# Nanobody swaps against a Taylorella equigenitalis DUF192 domain-containing protein

Target sequence: MTHKLIKKFSLFLLFVGLISPVYADPAQKTLIINDSKLSVEIADTPSSQQLGLMHRETLDPNHGMLFVFEEPQKLCFWMKNTLIPLSIAYIDQNFKIIDILDMQPLDETPICAKQDAQYALEVNQGWFKLNNIKIGDLIGISK

Starting nanobody, numbered sequentially along the chain: DVQLQASGGGSVQAGGSLRLSCVASQNLDDDMIMGWYRQVPGSQRERVALILGDAAQYAGSVEGRFTISRDNAKNSIYLQMNNLKPEDSAVYYCRAKDNPTYWGQGTQVTVSS

Co-folded model of the target and the binder:
């Protein structure tokens, strides 16, 4: 494996703008984690997952991005082109948080899940701690 | 003030089922976190299940056995409890998280082995 980071961020790089897609506003959903709610953008396509929160200068306090993958796998994330201090939660197929890590702006060192995960949740750094969210907590997501 | 009325408790044998209901006195907003908590005497109330819109969260001890649901037309939430165990015996309370938080009166669930 040529690093899980590269595999995830370099998914079908072969592609090129074929038709002129005009992106609508990102889909947003609401999460419940314990007694806290969070509004998230959904990244469930290769392009949205590759972009993530890159180039953002701010992220609203109760906002995040939920990365959604079709199957559990080894996930690695980095902070290339990412200007906001973030925390990441890796989440298994049963919606259980299995790891929480802080990530520093512009740090290209990959940060990988210790176990297979199907989701990753990025929030402003400190948000999980502020809301007393820990490894083992379950998330609920709106449809 | 929102008033919450919980009902549907009772006694069942282990492996049985019960359905709890919680009716609110006012319209329930989809943006309001509601849920069920339970308490055994001498312990703190523990979270059982939460619902926000159609999103649900469960305590690990009840996941796969309990289902929370919402019917806004009836200003109600429900807790379907299947495969009940003696450990599930408690007073169950419904809650609406708003400012302030509102609690219903409890309904007793007793599961005998």
């Amino acid at each position: 494996m040529t690093h899980k980071l590269i595999k995830k961020f370099s998914l079908f790089l072969l592609f090129v703008g074929l038709i002129s897609p005009v992106y609508a506003d990102p889909a947003q959903k609401t999460l419940i984690i314990n007694d806290s709610k969070l509004s998230v953008e959904i990244a469930d396509t290769p392009s949205s997952q590759q972009l993530g929160l890159m180039h953002r200068e701010t992220l609203d306090p109760n906002h995040g991005m939920l990365f959604v993958f079709e199957e559990p796998q080894k996930l690695c994330f980095w902070m290339k082109n990412t200007l906001i201090p973030l925390s990441i939660a890796y989440i298994d197929q049963n919606f259980k948080i299995i790891d929480i890590l802080d990530m520093q702006p512009l740090d290209e060192t990959p940060i990988c899940a210790k176990q297979d995960a199907q989701y990753a949740l990025e929030v402003n750094q400190g948000w999980f701690k502020l809301n007393n969210i820990k490894i083992g907590d379950l998330i609920g997501i709106s449809k | 003030d929102v008033q919450l009325q919980a009902s549907g408790g009772g006694s069942v044998q282990a492996g049985g089922s019960l359905r709890l209901s919680c009716v609110a006195s006012q319209n329930l907003d989809d943006d309001m976190i509601m849920g069920w908590y339970r308490q055994v005497p001498g312990s703190q109330r523990e979270r059982v299940a939460l619902i926000l819109g159609d999103a649900a969260q469960y305590a690990g001890s009840v996941e796969g056995r309990f289902t929370i649901s919402r019917d806004n037309a009836k200003n109600s939430i429900y807790l379907q409890m299947n495969n009940l165990k003696p450990e599930d015996s408690a007073v169950y309370y419904c809650r609406a998280k708003d400012n302030p938080t509102y609690w219903g009166q409890g309904t007793q669930v007793t599961v005998s082995s």

Every structure and outcome here comes from a computer prediction, and none has been measured.

## Step 1: I33→T + A55→S

The predicted effect of I33→T + A55→S is negative. Both swaps put a hydroxyl on a nonpolar nanobody side chain, in CDR1 and CDR2 respectively. Neither design docks convincingly, so contacts cannot explain the result, and the starting sequence remains the current lead.

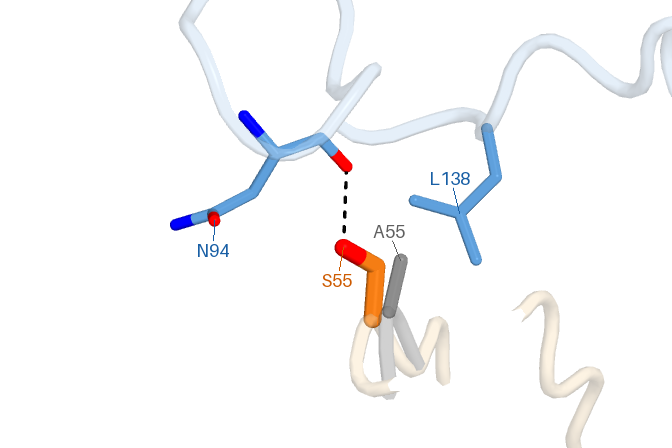
A55→S near target N94 and L138, with the old binder laid onto the new pose (old side chain gray, new orange, target residues blue). The close-ups each come from a single predicted structure, whose polar contacts are dashed; a bond that most other predictions lack is treated as absent in the text.

## Step 2: I33→A + R95→S

This pair is computed to be unfavorable and is dropped. It shortens a hydrophobic CDR1 side chain and removes a positive charge from CDR3, but there is still no reliable pose to interpret.

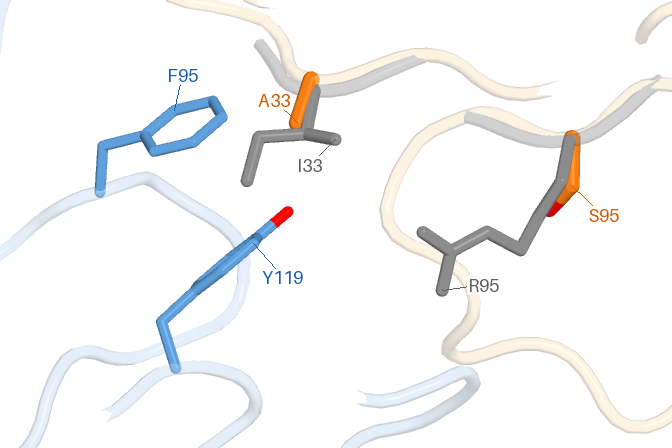
I33→A + R95→S near target F95 and Y119, with the old binder laid onto the new pose.

## Step 3: A56→T + Y58→N

These CDR2 swaps are computed to be favorable and give a new lead. The nanobody now settles into a credible pose, with its T56 grazing target G140 and its N58 grazing target L138. Such light contacts hardly explain the gain, and neither swap can be credited alone.

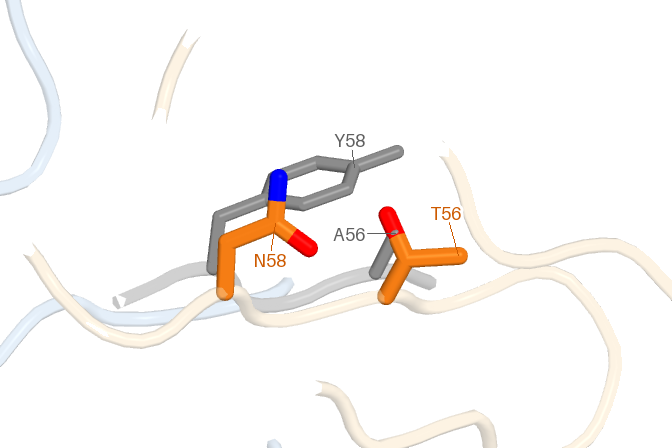
A56→T + Y58→N, with no target residue close enough to be drawn.

## Step 4: I33→V

For I33→V, the predicted effect is strongly negative, so isoleucine stays. In the current lead, this CDR1 residue only brushes target D35, S36 and K37, yet with one carbon fewer the pose becomes uncertain. The isoleucine may help shape the nanobody's own binding surface, though the contacts don't establish that.

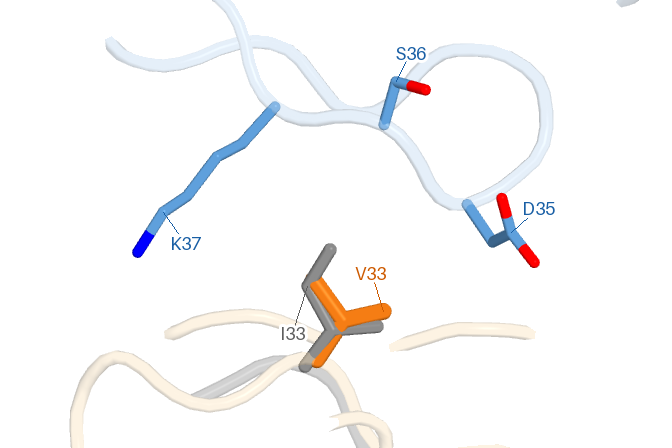
I33→V beside target D35, S36 and K37.

## Step 5: Q57→L

Q57→L is computed to be strongly favorable and is carried forward. The CDR2 glutamine rested against target L138 and hydrogen-bonded to its backbone. Leucine gives up that bond but nestles among target I32, L138, I139 and G140. That patch is largely hydrophobic, so covering it with a nonpolar side chain plausibly outweighs the lost bond.

Elsewhere, nanobody D31 and I33 gain packing against target K37 and S36, respectively, while nanobody L50 and E63 lose theirs against target N34 and L138.

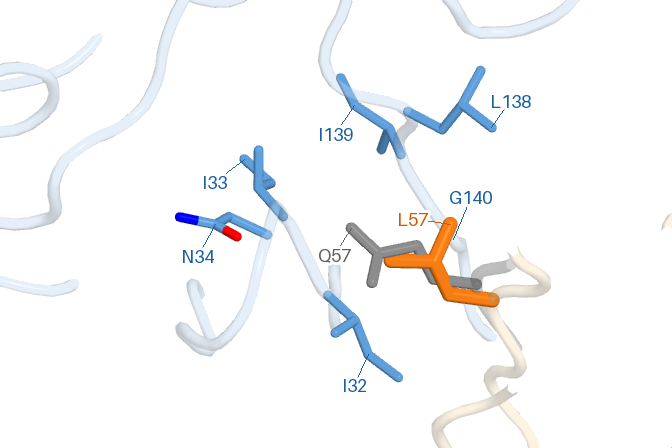
Q57→L among target I32, I33, N34, L138, I139 and G140.

## Step 6: T56→L + K97→R

The predicted effect here is large and negative, and the current lead stands. Nanobody residue 56 skims target I32, G140 and I141 either way. In CDR3, arginine preserves the lysine's packing and backbone hydrogen bond with target D35 but loses the salt bridge, suggesting that geometry matters as well as charge. Nanobody D31 also stops packing against target K37. Either swap could be responsible.

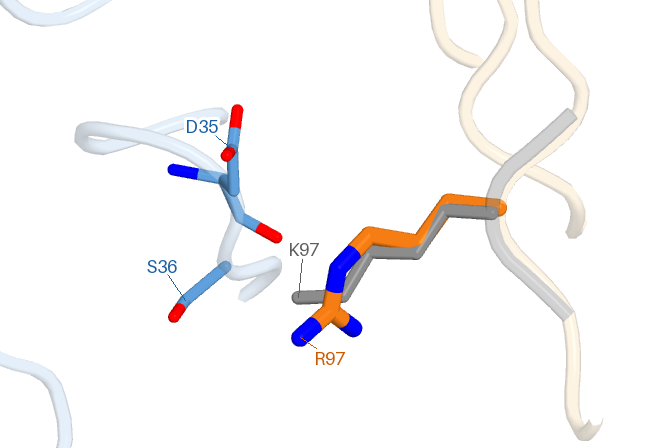
K97→R next to target D35 and S36.

## Step 7: D31→E + D54→E

Lengthening both aspartates is computed to be unfavorable, so neither swap is kept. In CDR1, E31 retains the salt bridge to target K37 but loses the packing and backbone hydrogen bond. In CDR2, D54 lay against target S142 and K143 and hydrogen-bonded to the K143 backbone, whereas E54 only grazes S142. The charges are unchanged, which points to a poorer fit at one or both sites.

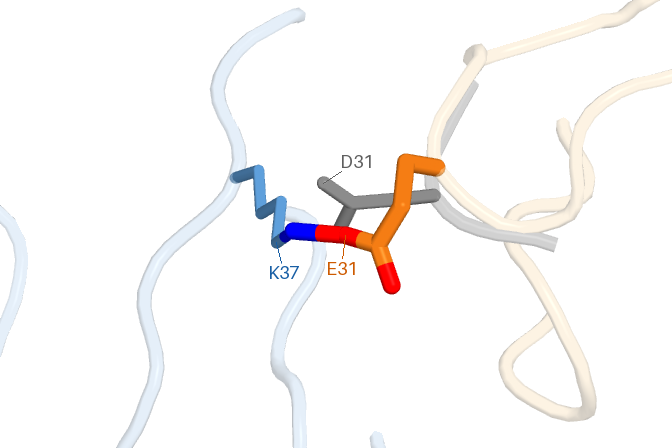
D31→E beside target K37.

## Step 8: L52→V + G53→D

The predicted effect of these CDR2 swaps is positive, and the variant becomes the current lead. Valine keeps the leucine's nonpolar contact with target I32 and K37 but no longer reaches T30. The new aspartate lightly touches target T30, where glycine had no steady contact. Nanobody D31 loses its packing against target K37. The contacts offer no clear reason for the gain, which belongs to the pair.

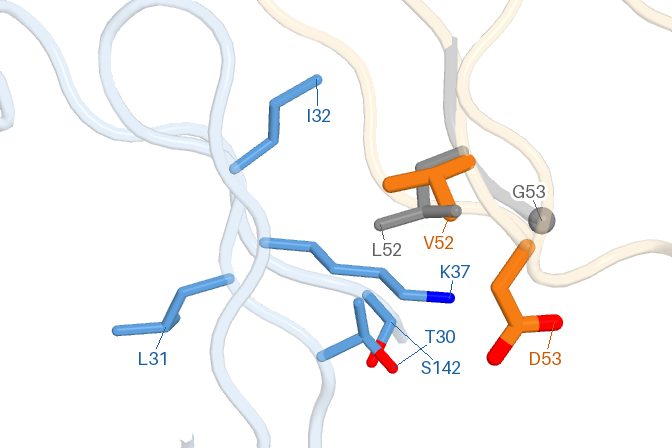
L52→V + G53→D near target T30, L31, I32, K37 and S142.

## Step 9: D53→N + L57→F

This combination is computed to be strongly unfavorable and is discarded. In the current lead, nanobody D53 just reaches target T30, while L57 sits against target I32, I33, N34, L138 and I139. The variant has no dependable pose. An aromatic ring may fit that patch poorly, but the lost charge at 53 could also contribute.

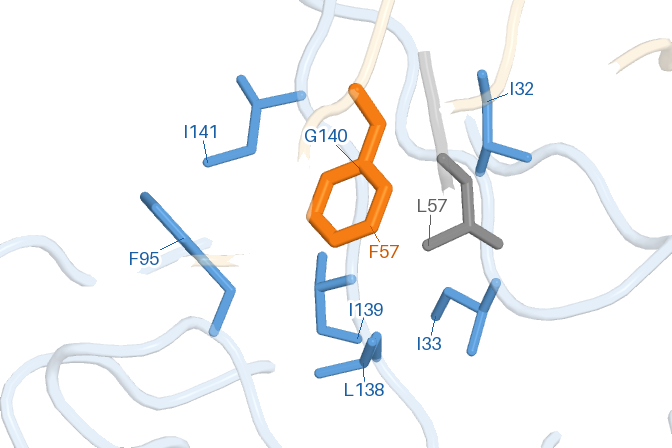
L57→F near target I32, I33, L138, I139 and G140.

## Step 10: I33→Y + A55→V

With these two swaps, the predicted effect is sharply negative, and the lead is unchanged. Nanobody I33 was packed against target I32 and S36, and A55 against target I141 and S142. Both replacements are bulkier, and the model can no longer place the nanobody with confidence. Crowding at either site is one possible cause.

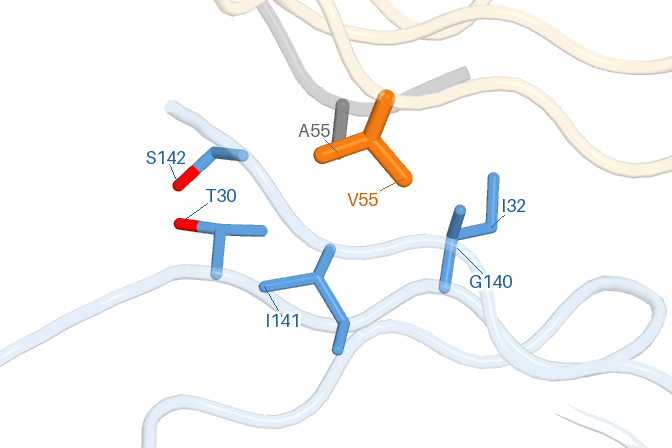
A55→V near target T30, I32, G140, I141 and S142.

## Step 11: D54→E + L57→I

Though conservative, these swaps are computed to be very unfavorable and are not kept. Nanobody E54 holds on to target S142 but loses K143, including the backbone hydrogen bond. I57 still meets target I32 and I33 but gives up N34, L138 and I139. Isoleucine branches closer to the backbone than leucine, so shape may matter here, although the two losses can't be weighed separately.

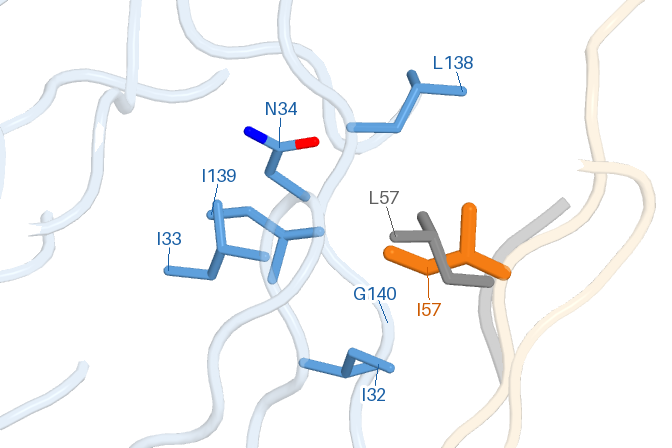
L57→I with target I32, I33, N34, L138, I139 and G140.

## Step 12: D31→E + D54→V

The predicted effect is strongly negative, leaving the current lead in place. This time nanobody E31 keeps both the salt bridge and the backbone hydrogen bond with target K37. V54 rests on target S142, but its side chain cannot hydrogen-bond and the K143 contacts disappear. That makes position 54 the likelier culprit. Nanobody L57 picks up target G140.

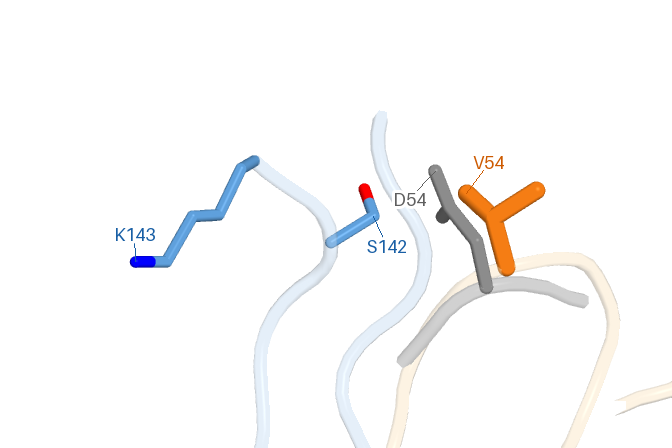
D54→V beside target S142 and K143.

## Step 13: I33→L + L57→K

I33→L + L57→K is computed to be highly unfavorable and is set aside, with no trustworthy pose remaining. Lysine brings a charge to where nanobody L57 covered mostly hydrophobic target residues, which is probably costly. The swap at 33 also reshapes the side chain that met target I32 and S36.

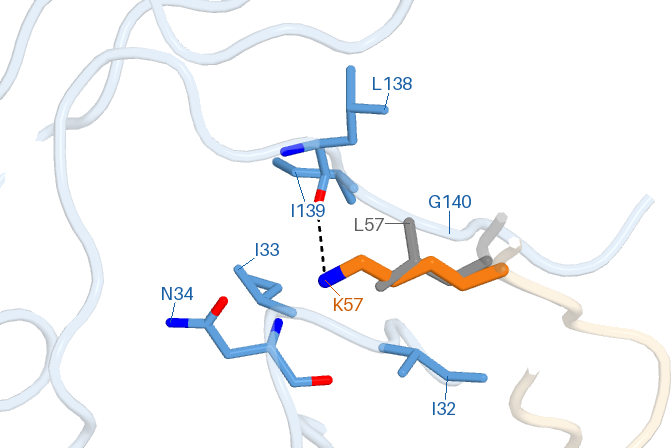
L57→K near target I32, I33, N34, L138, I139 and G140.

## Step 14: T56→Y + K97→N

This step has a large negative predicted effect and is not carried forward. Despite its size, nanobody Y56 only skims target I32, G140 and I141, as threonine did. The short, neutral N97 loses the lysine's salt bridge, hydrogen bond and packing with target D35, a plausible source of the decline. Framework R47 of the nanobody forms a salt bridge with D35 instead, while losing its hydrogen bond to the target N34 backbone.

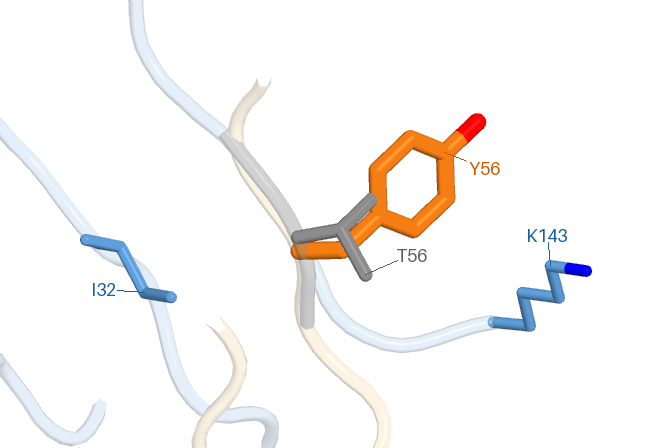
T56→Y near target I32 and K143.

## Step 15: D54→Y + T56→V

Together these are computed to be strongly unfavorable, so the lead stays. Nanobody Y54 makes only glancing contact with target S142 and K143 and lacks the aspartate's hydrogen bond. V56 keeps the threonine's faint contacts, and L57 gains target G140. The contacts again implicate position 54, without clearing 56.

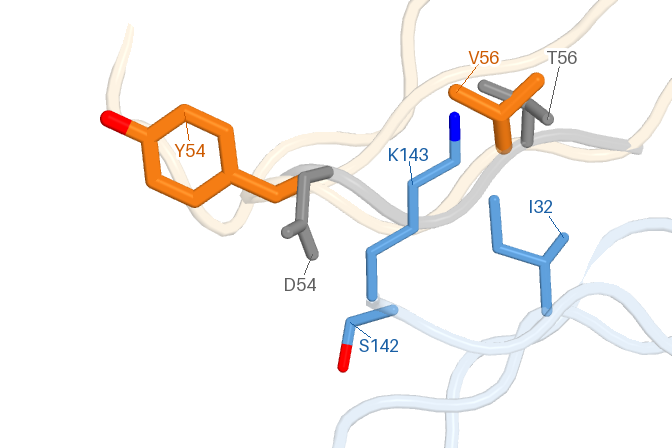
D54→Y + T56→V near target I32, S142 and K143.

## Step 16: T56→Y + L57→G

The predicted effect is heavily negative, and both swaps are dropped. Glycine removes the side chain that covered the target's hydrophobic patch and makes CDR2 more flexible, and the docking becomes uncertain. Nanobody Y56 still allowed a pose in step 14, so glycine is the stronger suspect.

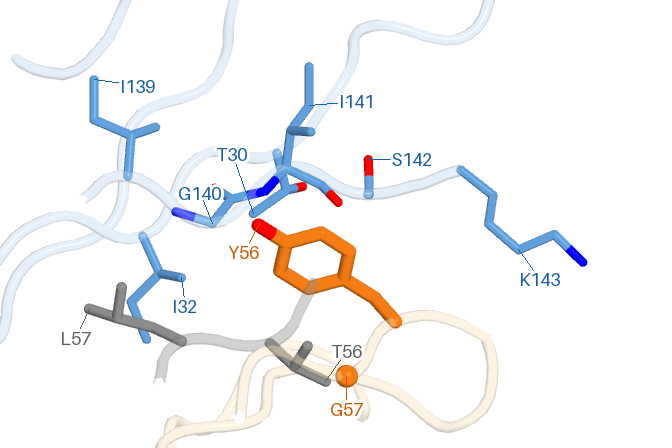
T56→Y + L57→G laid onto the earlier design's pose, near target T30, I32 and I139 through K143.

## Step 17: V52→F

V52→F is computed to be unfavorable, and valine is retained. Phenylalanine keeps the contacts with target I32 and K37 and adds T30, much like the original leucine, while nanobody L57 gains target G140. The added contacts don't explain the decline; this site may simply suit a compact side chain.

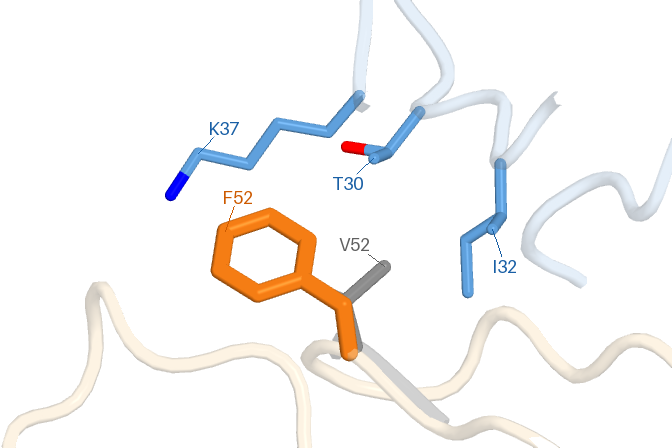
V52→F against target T30, I32 and K37.

## Step 18: D31→P + D54→S

For this pair, the predicted effect is strongly negative, and neither swap is kept. Nanobody P31 preserves the backbone hydrogen bond to target K37 but cannot form the salt bridge. S54 only brushes target S142 and loses K143. New contacts from nanobody D53 (a hydrogen bond to target T30) and L57 (packing against target G140) apparently don't make up for the two missing acids.

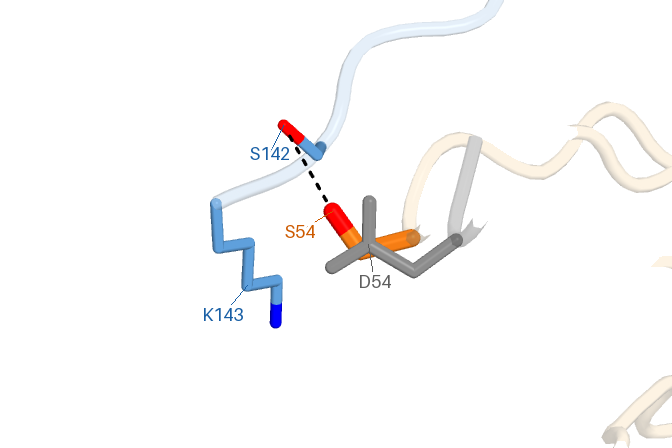
D54→S beside target S142 and K143.

## The resulting design

The best design overall comes from step 8 and carries L52→V + G53→D + A56→T + Q57→L + Y58→N, all in CDR2. It is computed to be far more favorable than the start, with moderate confidence in the interface.

Final sequence: DVQLQASGGGSVQAGGSLRLSCVASQNLDDDMIMGWYRQVPGSQRERVALIVDDATLNAGSVEGRFTISRDNAKNSIYLQMNNLKPEDSAVYYCRAKDNPTYWGQGTQVTVSS

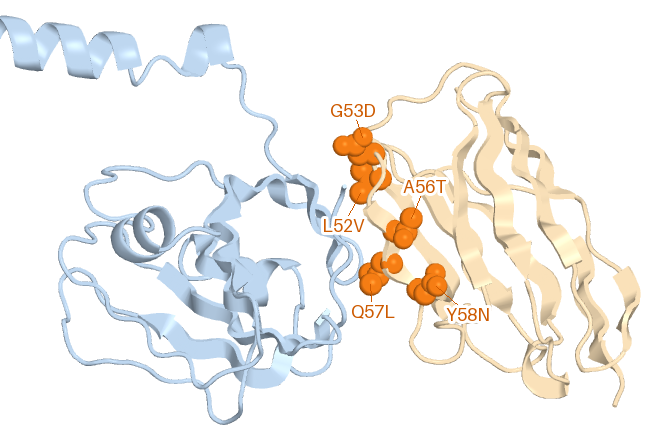
The final complex, with the target pale blue, the nanobody pale orange and side chains that differ from the start as orange spheres.

## What this target wants from a binder

The predictions favor a hydrophobic center with polar contacts around it. The best-supported choice is leucine at nanobody position 57, covering target I32, I33, N34, L138 and I139. Nanobody I33, L50 and V52 also gather around target I32, and the small A55 lies against target I141 and S142.

On the polar side, the modelled interface pairs nanobody D31 with target K37, D54 with the target K143 backbone, R95 and K97 with target D35, and framework R47 with target N34. Nanobody D53, T56 and N58 came in through favorable pairs, but their individual value is unknown.

The predictions argue against valine at 33 and phenylalanine at 52, each tested alone. They also discourage replacing the nanobody's D31, D54, L57 or K97, even with similar residues, although that evidence comes from paired swaps. Keeping the charge or hydrophobicity is often not enough here, and side-chain length and branching appear to matter too.